Side-chain edits in a nanobody against limonene-1,2-epoxide hydrolase

This site on limonene-1,2-epoxide hydrolase from Actinomycetes posed a problem of mixed chemistry. Nonpolar side chains from its helices lay beside glycines, exposed backbone and charged residues, many of them acidic. A binder had to cover the nonpolar surface while offering partners to the polar groups that it shielded from water.

Target sequence: MTEIQLVEQFLAALETGDVDAALMLCADDVTYQNVPLPPARGLSEVGRQLRIMGKYTTDFEVRMINIAANGPVVLTERIDVLSRGSVSAEFWVCGTFEVRDGKIVLWRDYFDWTTFIAAGVKGVGMAAFGAIRKAVGR

Starting nanobody sequence: QGQLVESGGGLVQPGGSLRLSCADAGDFSSNSSSAWYRQAPGKERELVARINRRGRIKYADFVKGRFTISRDNAKSTLYLQMNSLKPEDTAMYYCARTDKGNFFAIYWGQGTRVTVSA

Modelled complex:
Amino acid sequence: MTEIQLVEQFLAALETGDVDAALMLCADDVTYQNVPLPPARGLSEVGRQLRIMGKYTTDFEVRMINIAANGPVVLTERIDVLSRGSVSAEFWVCGTFEVRDGKIVLWRDYFDWTTFIAAGVKGVGMAAFGAIRKAVGR
Amino acid sequence: QGQLVESGGGLVQPGGSLRLSCADAGDFSSNSSSAWYRQAPGKERELVARINRRGRIKYADFVKGRFTISRDNAKSTLYLQMNSLKPEDTAMYYCARTDKGNFFAIYWGQGTRVTVSA
Repeated sequence: MTEIQLVEQFLAALETGDVDAALMLCADDVTYQNVPLPPARGLSEVGRQLRIMGKYTTDFEVRMINIAANGPVVLTERIDVLSRGSVSAEFWVCGTFEVRDGKIVLWRDYFDWTTFIAAGVKGVGMAAFGAIRKAVGR
Repeated sequence: QGQLVESGGGLVQPGGSLRLSCADAGDFSSNSSSAWYRQAPGKERELVARINRRGRIKYADFVKGRFTISRDNAKSTLYLQMNSLKPEDTAMYYCARTDKGNFFAIYWGQGTRVTVSA
């Protein structure tokens, strides 16, 4: 399985809500970061943060625009769609993944915070802000 | 919980067809994100197809147009039409869906067995 295929499989697992399948593709020391917030480290903490986000989410979708590998590093350009009930937000994401021994060791996203904040006024962002506040206040 | 019930599995010859059904008899919304998975003996489970709450569908690469996922919200039933079956499709097939209150909480069915052999 190529590094690109691994990253695609990881994102597909998240789209189905199967966080356990997604975490099985990650190394024990995986780092998850939504820049500029502090990173989460390790499978347990990453899983905890994802499951907290799931409480504020009714649907998640990834629309891949570009994906490319440079050795162990996979770069993605995506539009992610985050929904709560009838309200959804689409936002640009550029994400960097690093792969080691067939496992993801780094998942670092840079995304459009302006769109994310604007969706908060519509209700979706308030739930997502709650998850982010918990991540920062750790 | 354990309220997803798969049916429609069985023994079929290569090239044959089966239609799997998954009834969601619980109190969960039929509009949840739903999927079919399979697990062959000694292997990890793998996604076959999914349909999200907005109706967007994705298939695993190995499907190659042979399977079709669909959902009947009125009957709270998820389907997998499986055509052009191959011996490597032999597995337990599970339906799954997300909880309406937590996207990353998943409910699993008990599975239905599909065997493809000459």

The structures and binding effects described here, however plausible, were computed and not measured. Residues are numbered sequentially along each chain, without an antibody numbering scheme, and belong to the nanobody unless marked as the target's. Each variant was made from and compared with the best design so far, called the reference, which at first was the starting nanobody.

1. S33D was predicted to diminish binding. S33, in CDR1, had only grazed target E15, T16 and D59, and the variant could not be placed reliably on the target. A new carboxylate so near those acidic side chains was probably repelled. The starting design remained the reference.

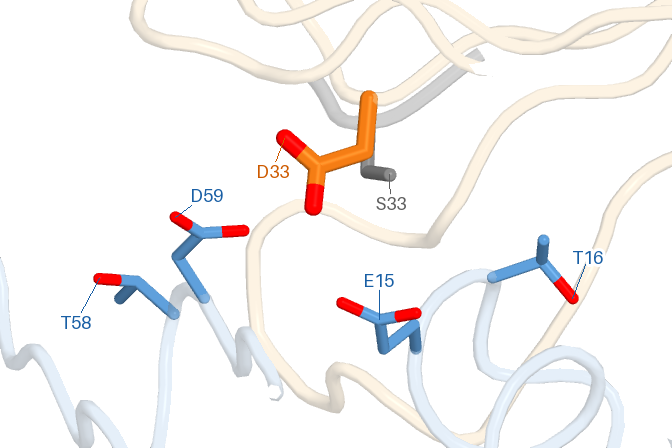
S33D is shown with target E15, T16, T58 and D59, with the old side chain in gray, the new one in orange and the target's residues in blue. Only one of the repeated predictions is pictured each time, with dashes for its possible hydrogen bonds; a bond that most other predictions lack is treated as absent in the text.

2. S33Q with N102Q was predicted to boost binding. Q33 formed hydrogen bonds to the backbone of target E15 and T16, which serine had hardly reached. In CDR3, N102 had rested against target G54 and K55, whereas Q102 kept the glycine contact and hydrogen-bonded to the backbone of target R51. Nearby, R50 lost its packing against target E15, and F103 exchanged contacts with target T16 and T57 for target G54. The longer neutral amides plausibly reached backbone that shorter side chains could not, although neither edit was tested alone. This variant became the reference.

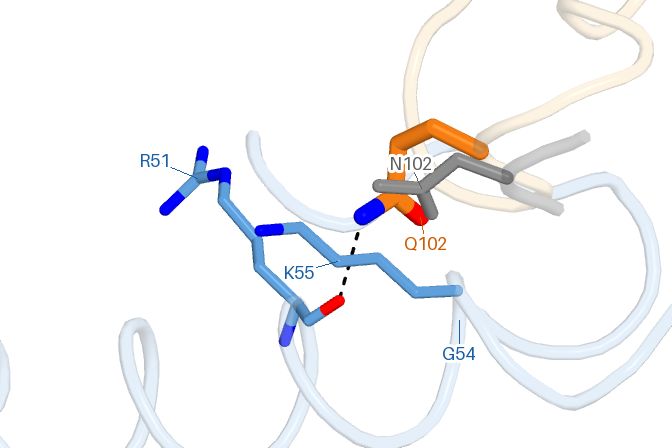
N102Q is shown with target R51, G54 and K55.

3. G101W with F104W gave a much poorer predicted binder. Both edits lay in CDR3, where G101 had skimmed target G54 and K55, and F104 had occupied a nonpolar patch formed by target L14, G17, V19, L50 and G54. No dependable model of the complex emerged. The added bulk may have crowded the interface, but this pair alone could not show which edit was responsible.

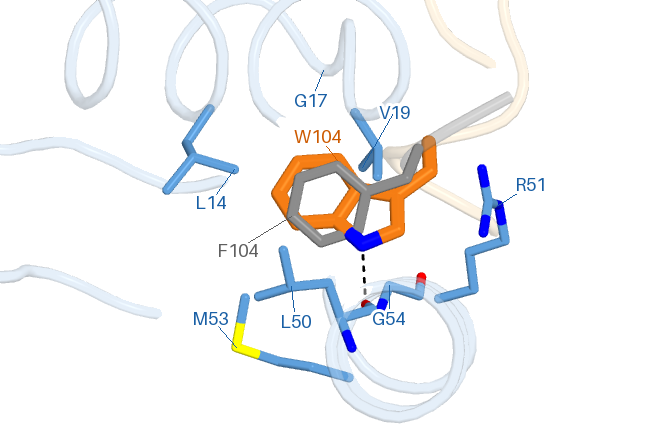
F104W is shown with target L14, G17, V19, L50, R51, M53 and G54.

4. F104W alone was predicted to bind more weakly. Tryptophan kept the contacts of phenylalanine, added target M53 and F60, and hydrogen-bonded to the backbone of target L14, while I106 lost contact with target G17. These mostly richer contacts did not explain the loss. Because it was milder than in variant 3, G101W had probably added harm of its own there.

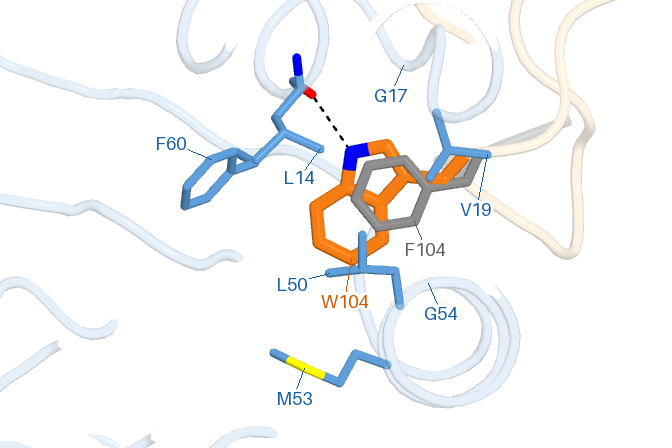
F104W is shown with target L14, G17, V19, L50, M53, G54 and F60.

5. G101Y was predicted to diminish binding greatly. Glycine had made only glancing contact with target G54 and K55, yet tyrosine left the nanobody without a convincing placement. Together with variant 3, this suggested that a large aromatic ring here either lacked room or disturbed the shape of CDR3.

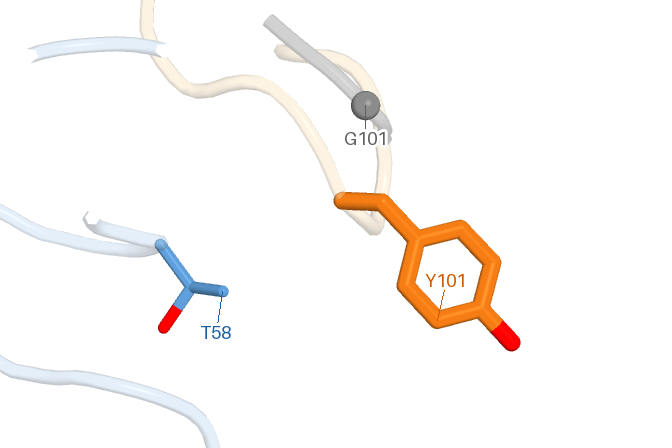
G101Y is shown with target T58.

6. R50G produced a far poorer predicted binder. In the reference, this CDR2 arginine only brushed target E15 and E61, but without it the complex could not be modelled with confidence. Its positive charge may have complemented those carboxylates at a distance, or glycine may have loosened the nanobody's local structure. Light contact did not make the residue dispensable.

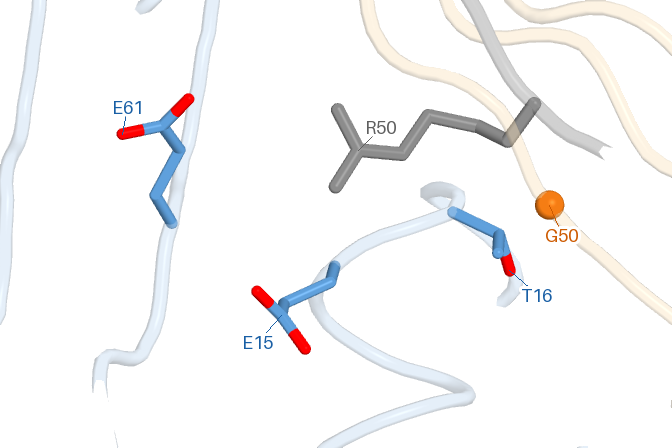
R50G is shown with target E15, T16 and E61.

7. With F104I, the nanobody was predicted to bind much more weakly. The phenyl ring had spanned target L14, G17, V19, L50 and G54, and the isoleucine variant found no reliable binding position. Nonpolar character alone was apparently insufficient. Since tryptophan had also fared worse, the patch seemed to favor a flat ring of phenylalanine's size.

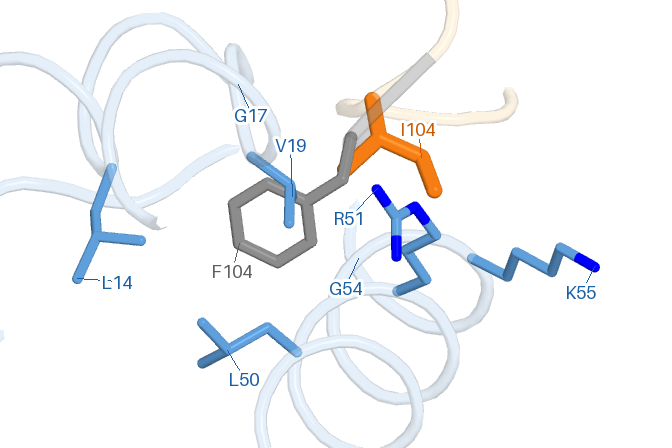
F104I is shown with target L14, G17, V19, L50, R51, G54 and K55.

8. R56E was predicted to diminish binding sharply. R56, in CDR2, had formed a salt bridge with target E61 while lying near the like charge of target R63. Glutamate might have paired with the latter, but the resulting complex was too uncertain to interpret. Turning the attraction to target E61 into repulsion probably outweighed any such benefit.

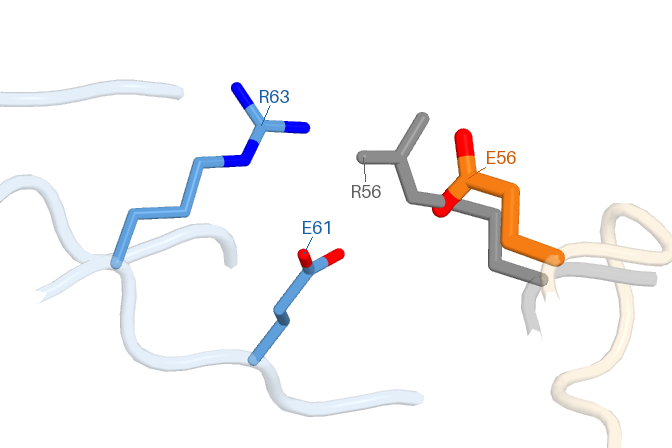
R56E is shown with target E61 and R63.

9. R53N with R56Q made a much poorer predicted binder. In the reference, the backbone of R53 had hydrogen-bonded to target D59, and R56 had paired with target E61. With both CDR2 charges removed, no trustworthy arrangement was found. Loss of the salt bridge was a reasonable explanation, consistent with variant 8, although the edits were not separated.

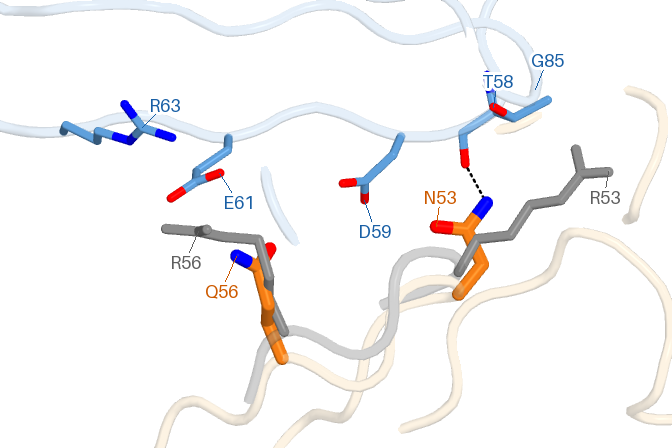
R53N and R56Q are shown with target T58, D59, E61, R63 and G85.

10. The Q102I variant was predicted to bind far more weakly. Glutamine had lain against target G54 and hydrogen-bonded to the backbone of target R51, whereas the variant's position on the target was uncertain. An isoleucine side chain cannot form that bond, and its branching close to the backbone may also have strained the loop.

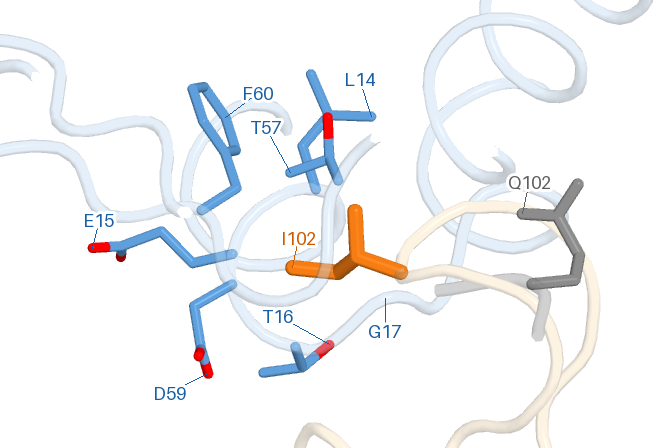
Q102I is shown with the variant laid onto the reference's pose, alongside target L14, E15, T16, G17, T57, D59 and F60.

11. Q102E was predicted to diminish binding. E102 lay against target K55, giving up the contact with target G54 and the bond to target R51, while R53 gained contact with target G85. Glutamate has nearly the shape of glutamine but cannot donate a hydrogen bond to a backbone carbonyl. Both replacements of Q102 therefore pointed to the value of a donor, and variant 2 remained the reference.

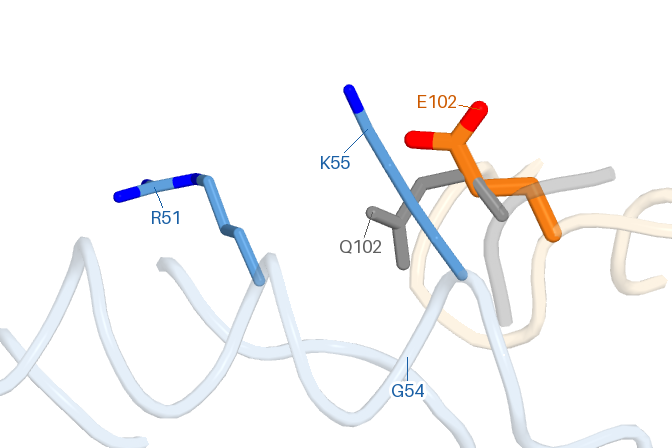
Q102E is shown with target R51, G54 and K55.

12. I106R gave a far poorer predicted binder. This CDR3 isoleucine had covered target G17 and D18. Although arginine might seem a natural partner for the aspartate, the variant could not be positioned reliably. Compact nonpolar packing probably served better here than a long, flexible side chain whose charge is costly to remove from water.

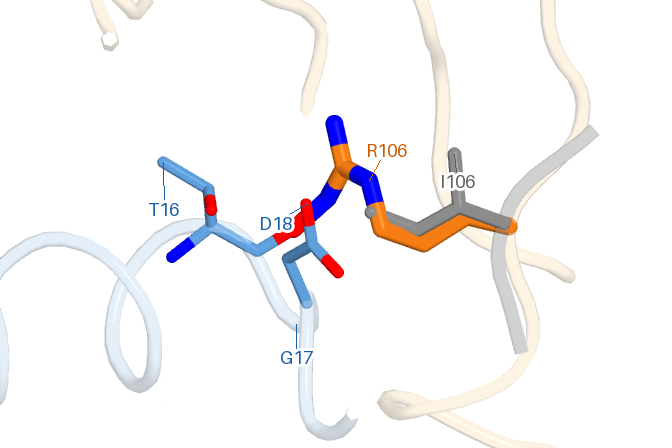
I106R is shown with target T16, G17 and D18.

13. G101A with F103I left predicted binding about the same. A101, like glycine, scarcely met the target. I103 kept the backbone-to-backbone hydrogen bond with target G54, added another with target T57, and still lay along target T58, D59 and F60, but lost the ring's contacts with target E15 and G17. Q102 also lost its bond to target R51. Gains and losses may have cancelled, and neither edit was carried forward.

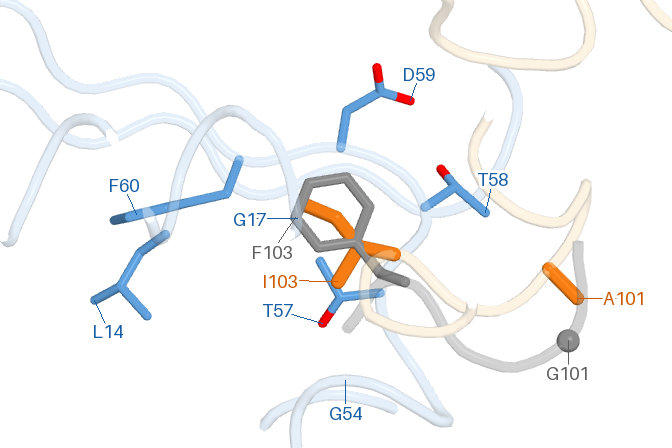
F103I and G101A are shown with target L14, G17, G54, T57, T58, D59 and F60.

14. G101D was predicted to boost binding. Aspartate only grazed target G54 and K55, as glycine had, so the contacts did not explain the gain. Longer-range attraction to target K55 or an effect on loop shape was possible, from a side chain much smaller than the aromatic ones tried here. This variant became the reference, carrying S33Q, G101D and N102Q.

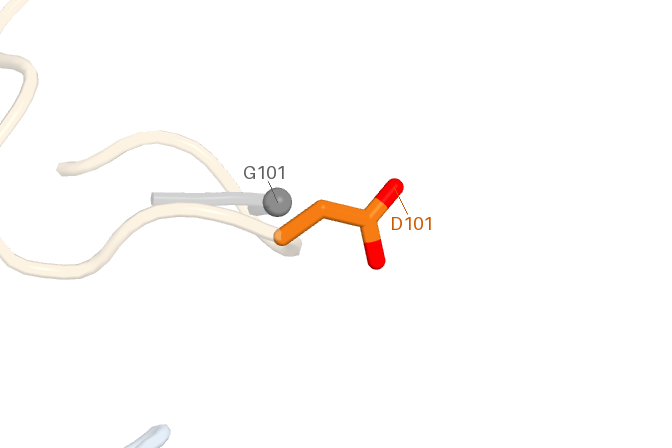
G101D is shown, with no target residue close enough to be drawn.

15. K58V with D101G was predicted to bind more weakly. In CDR2, K58 had formed a salt bridge with target E15, whereas valine made no lasting contact, and R50 now lay against that glutamate. Position 101 stayed at the margin of the interface. Because D101G undid the preceding gain, the cost of losing the salt bridge could not be judged separately.

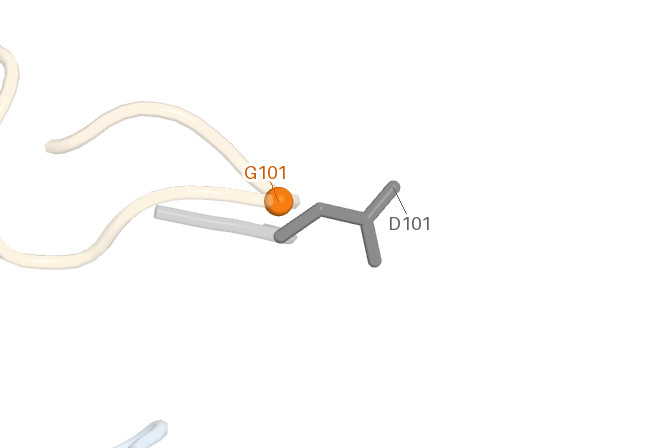
D101G is shown, with no target residue near enough to appear.

16. With R53S, the nanobody was predicted to bind more tightly. Arginine had lain against target T58 and G85 and hydrogen-bonded to the backbone of the latter. Serine gave up those contacts, kept the bond from its own backbone to target D59, and added a side-chain hydrogen bond to the same residue. R56 lost some packing against target E61 but retained its salt bridge. A short hydroxyl side chain suits a nearby carboxylate and was probably less costly to hold in place than arginine. This variant became the reference.

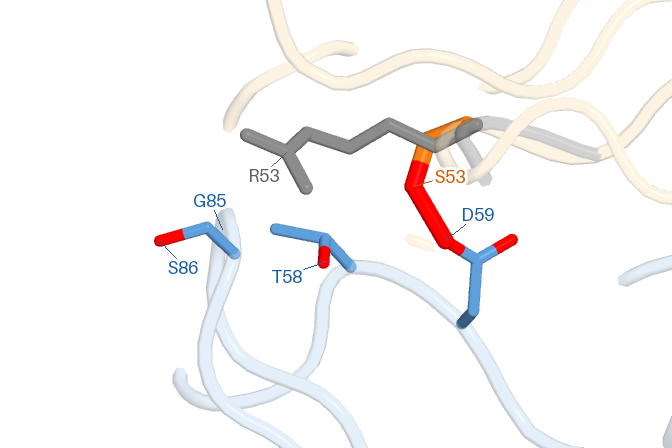
R53S is shown with target T58, D59, G85 and S86.

17. Q102H with F103H yielded a poorer predicted binder. H102 kept the hydrogen bond to the backbone of target R51 and added another to target G54. H103 retained much of phenylalanine's packing and bonded to the backbone of target L14, E15, G17 and T57. Elsewhere, R54 gained a salt bridge with target E61, and Q33 traded its bond to target T16 for one to target D59. The contacts did not readily explain the loss, though burying polar rings may have cost more than the new bonds repaid. Neither edit was isolated or kept.

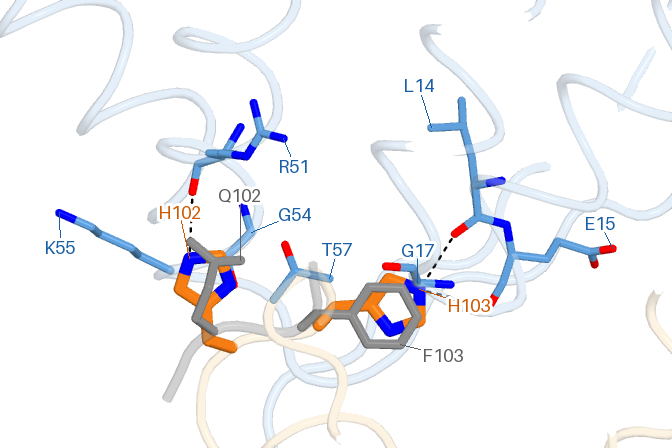
F103H and Q102H are shown with target L14, E15, G17, R51, G54, K55 and T57.

18. N31G left predicted binding essentially unchanged. The CDR1 asparagine had rested on target T58, which glycine hardly reached, while F103 gained contact with target T16. The asparagine's packing seemed either minor or easily compensated, and the edit was not carried forward.

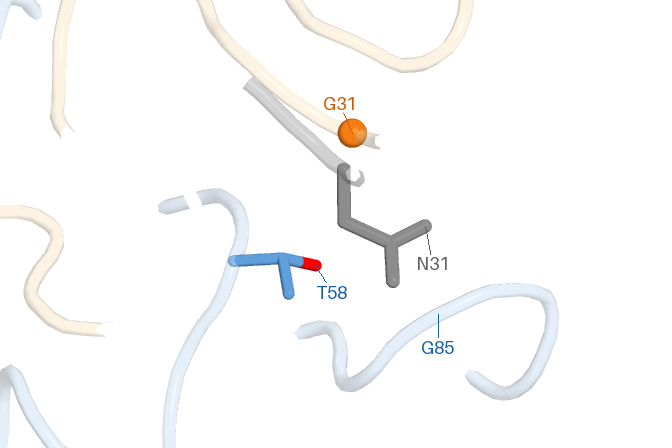
N31G is shown with target T58 and G85.

The best design overall was variant 16, which carried S33Q, R53S, G101D and N102Q. It was a far better predicted binder than the starting nanobody, and its interface was modelled with moderate confidence.

Final nanobody sequence: QGQLVESGGGLVQPGGSLRLSCADAGDFSSNSQSAWYRQAPGKERELVARINSRGRIKYADFVKGRFTISRDNAKSTLYLQMNSLKPEDTAMYYCARTDKDQFFAIYWGQGTRVTVSA

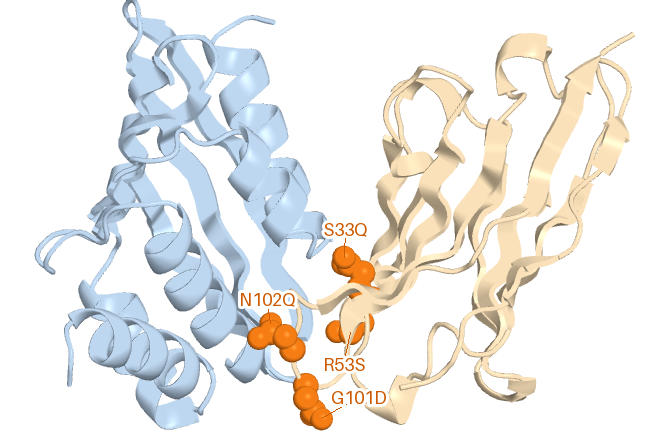
The whole final complex is shown with the target in pale blue, the nanobody in pale orange and the side chains that differ from the start as orange spheres.

The predictions favored a nonpolar CDR3 center surrounded by well-placed polar groups. Phenylalanine was the best residue tried at position 104, on the patch around target L14, V19 and L50. F103 lay along target T58 to F60 and bonded through its backbone to target G54, although isoleucine was tolerated there alongside G101A. I106 covered target G17 and D18, and the framework residues Y37 and L47, which were never varied, met target T16.

Around that center, the predictions favored glutamines at positions 33 and 102 to reach the target's backbone, serine at 53 to bond with target D59, and aspartate at 101. Arginines at 50 and 56 suited the acidic surface around target E15 and E61, with less certain support for lysine at 58. They disfavored acidic residues at 33, 56 and 102, large aromatic rings at 101, isoleucine at 102 or 104, arginine at 106, and paired histidines at 102 and 103. Matching each side chain's size and chemistry to its surroundings was a better guide to predicted binding than adding contacts.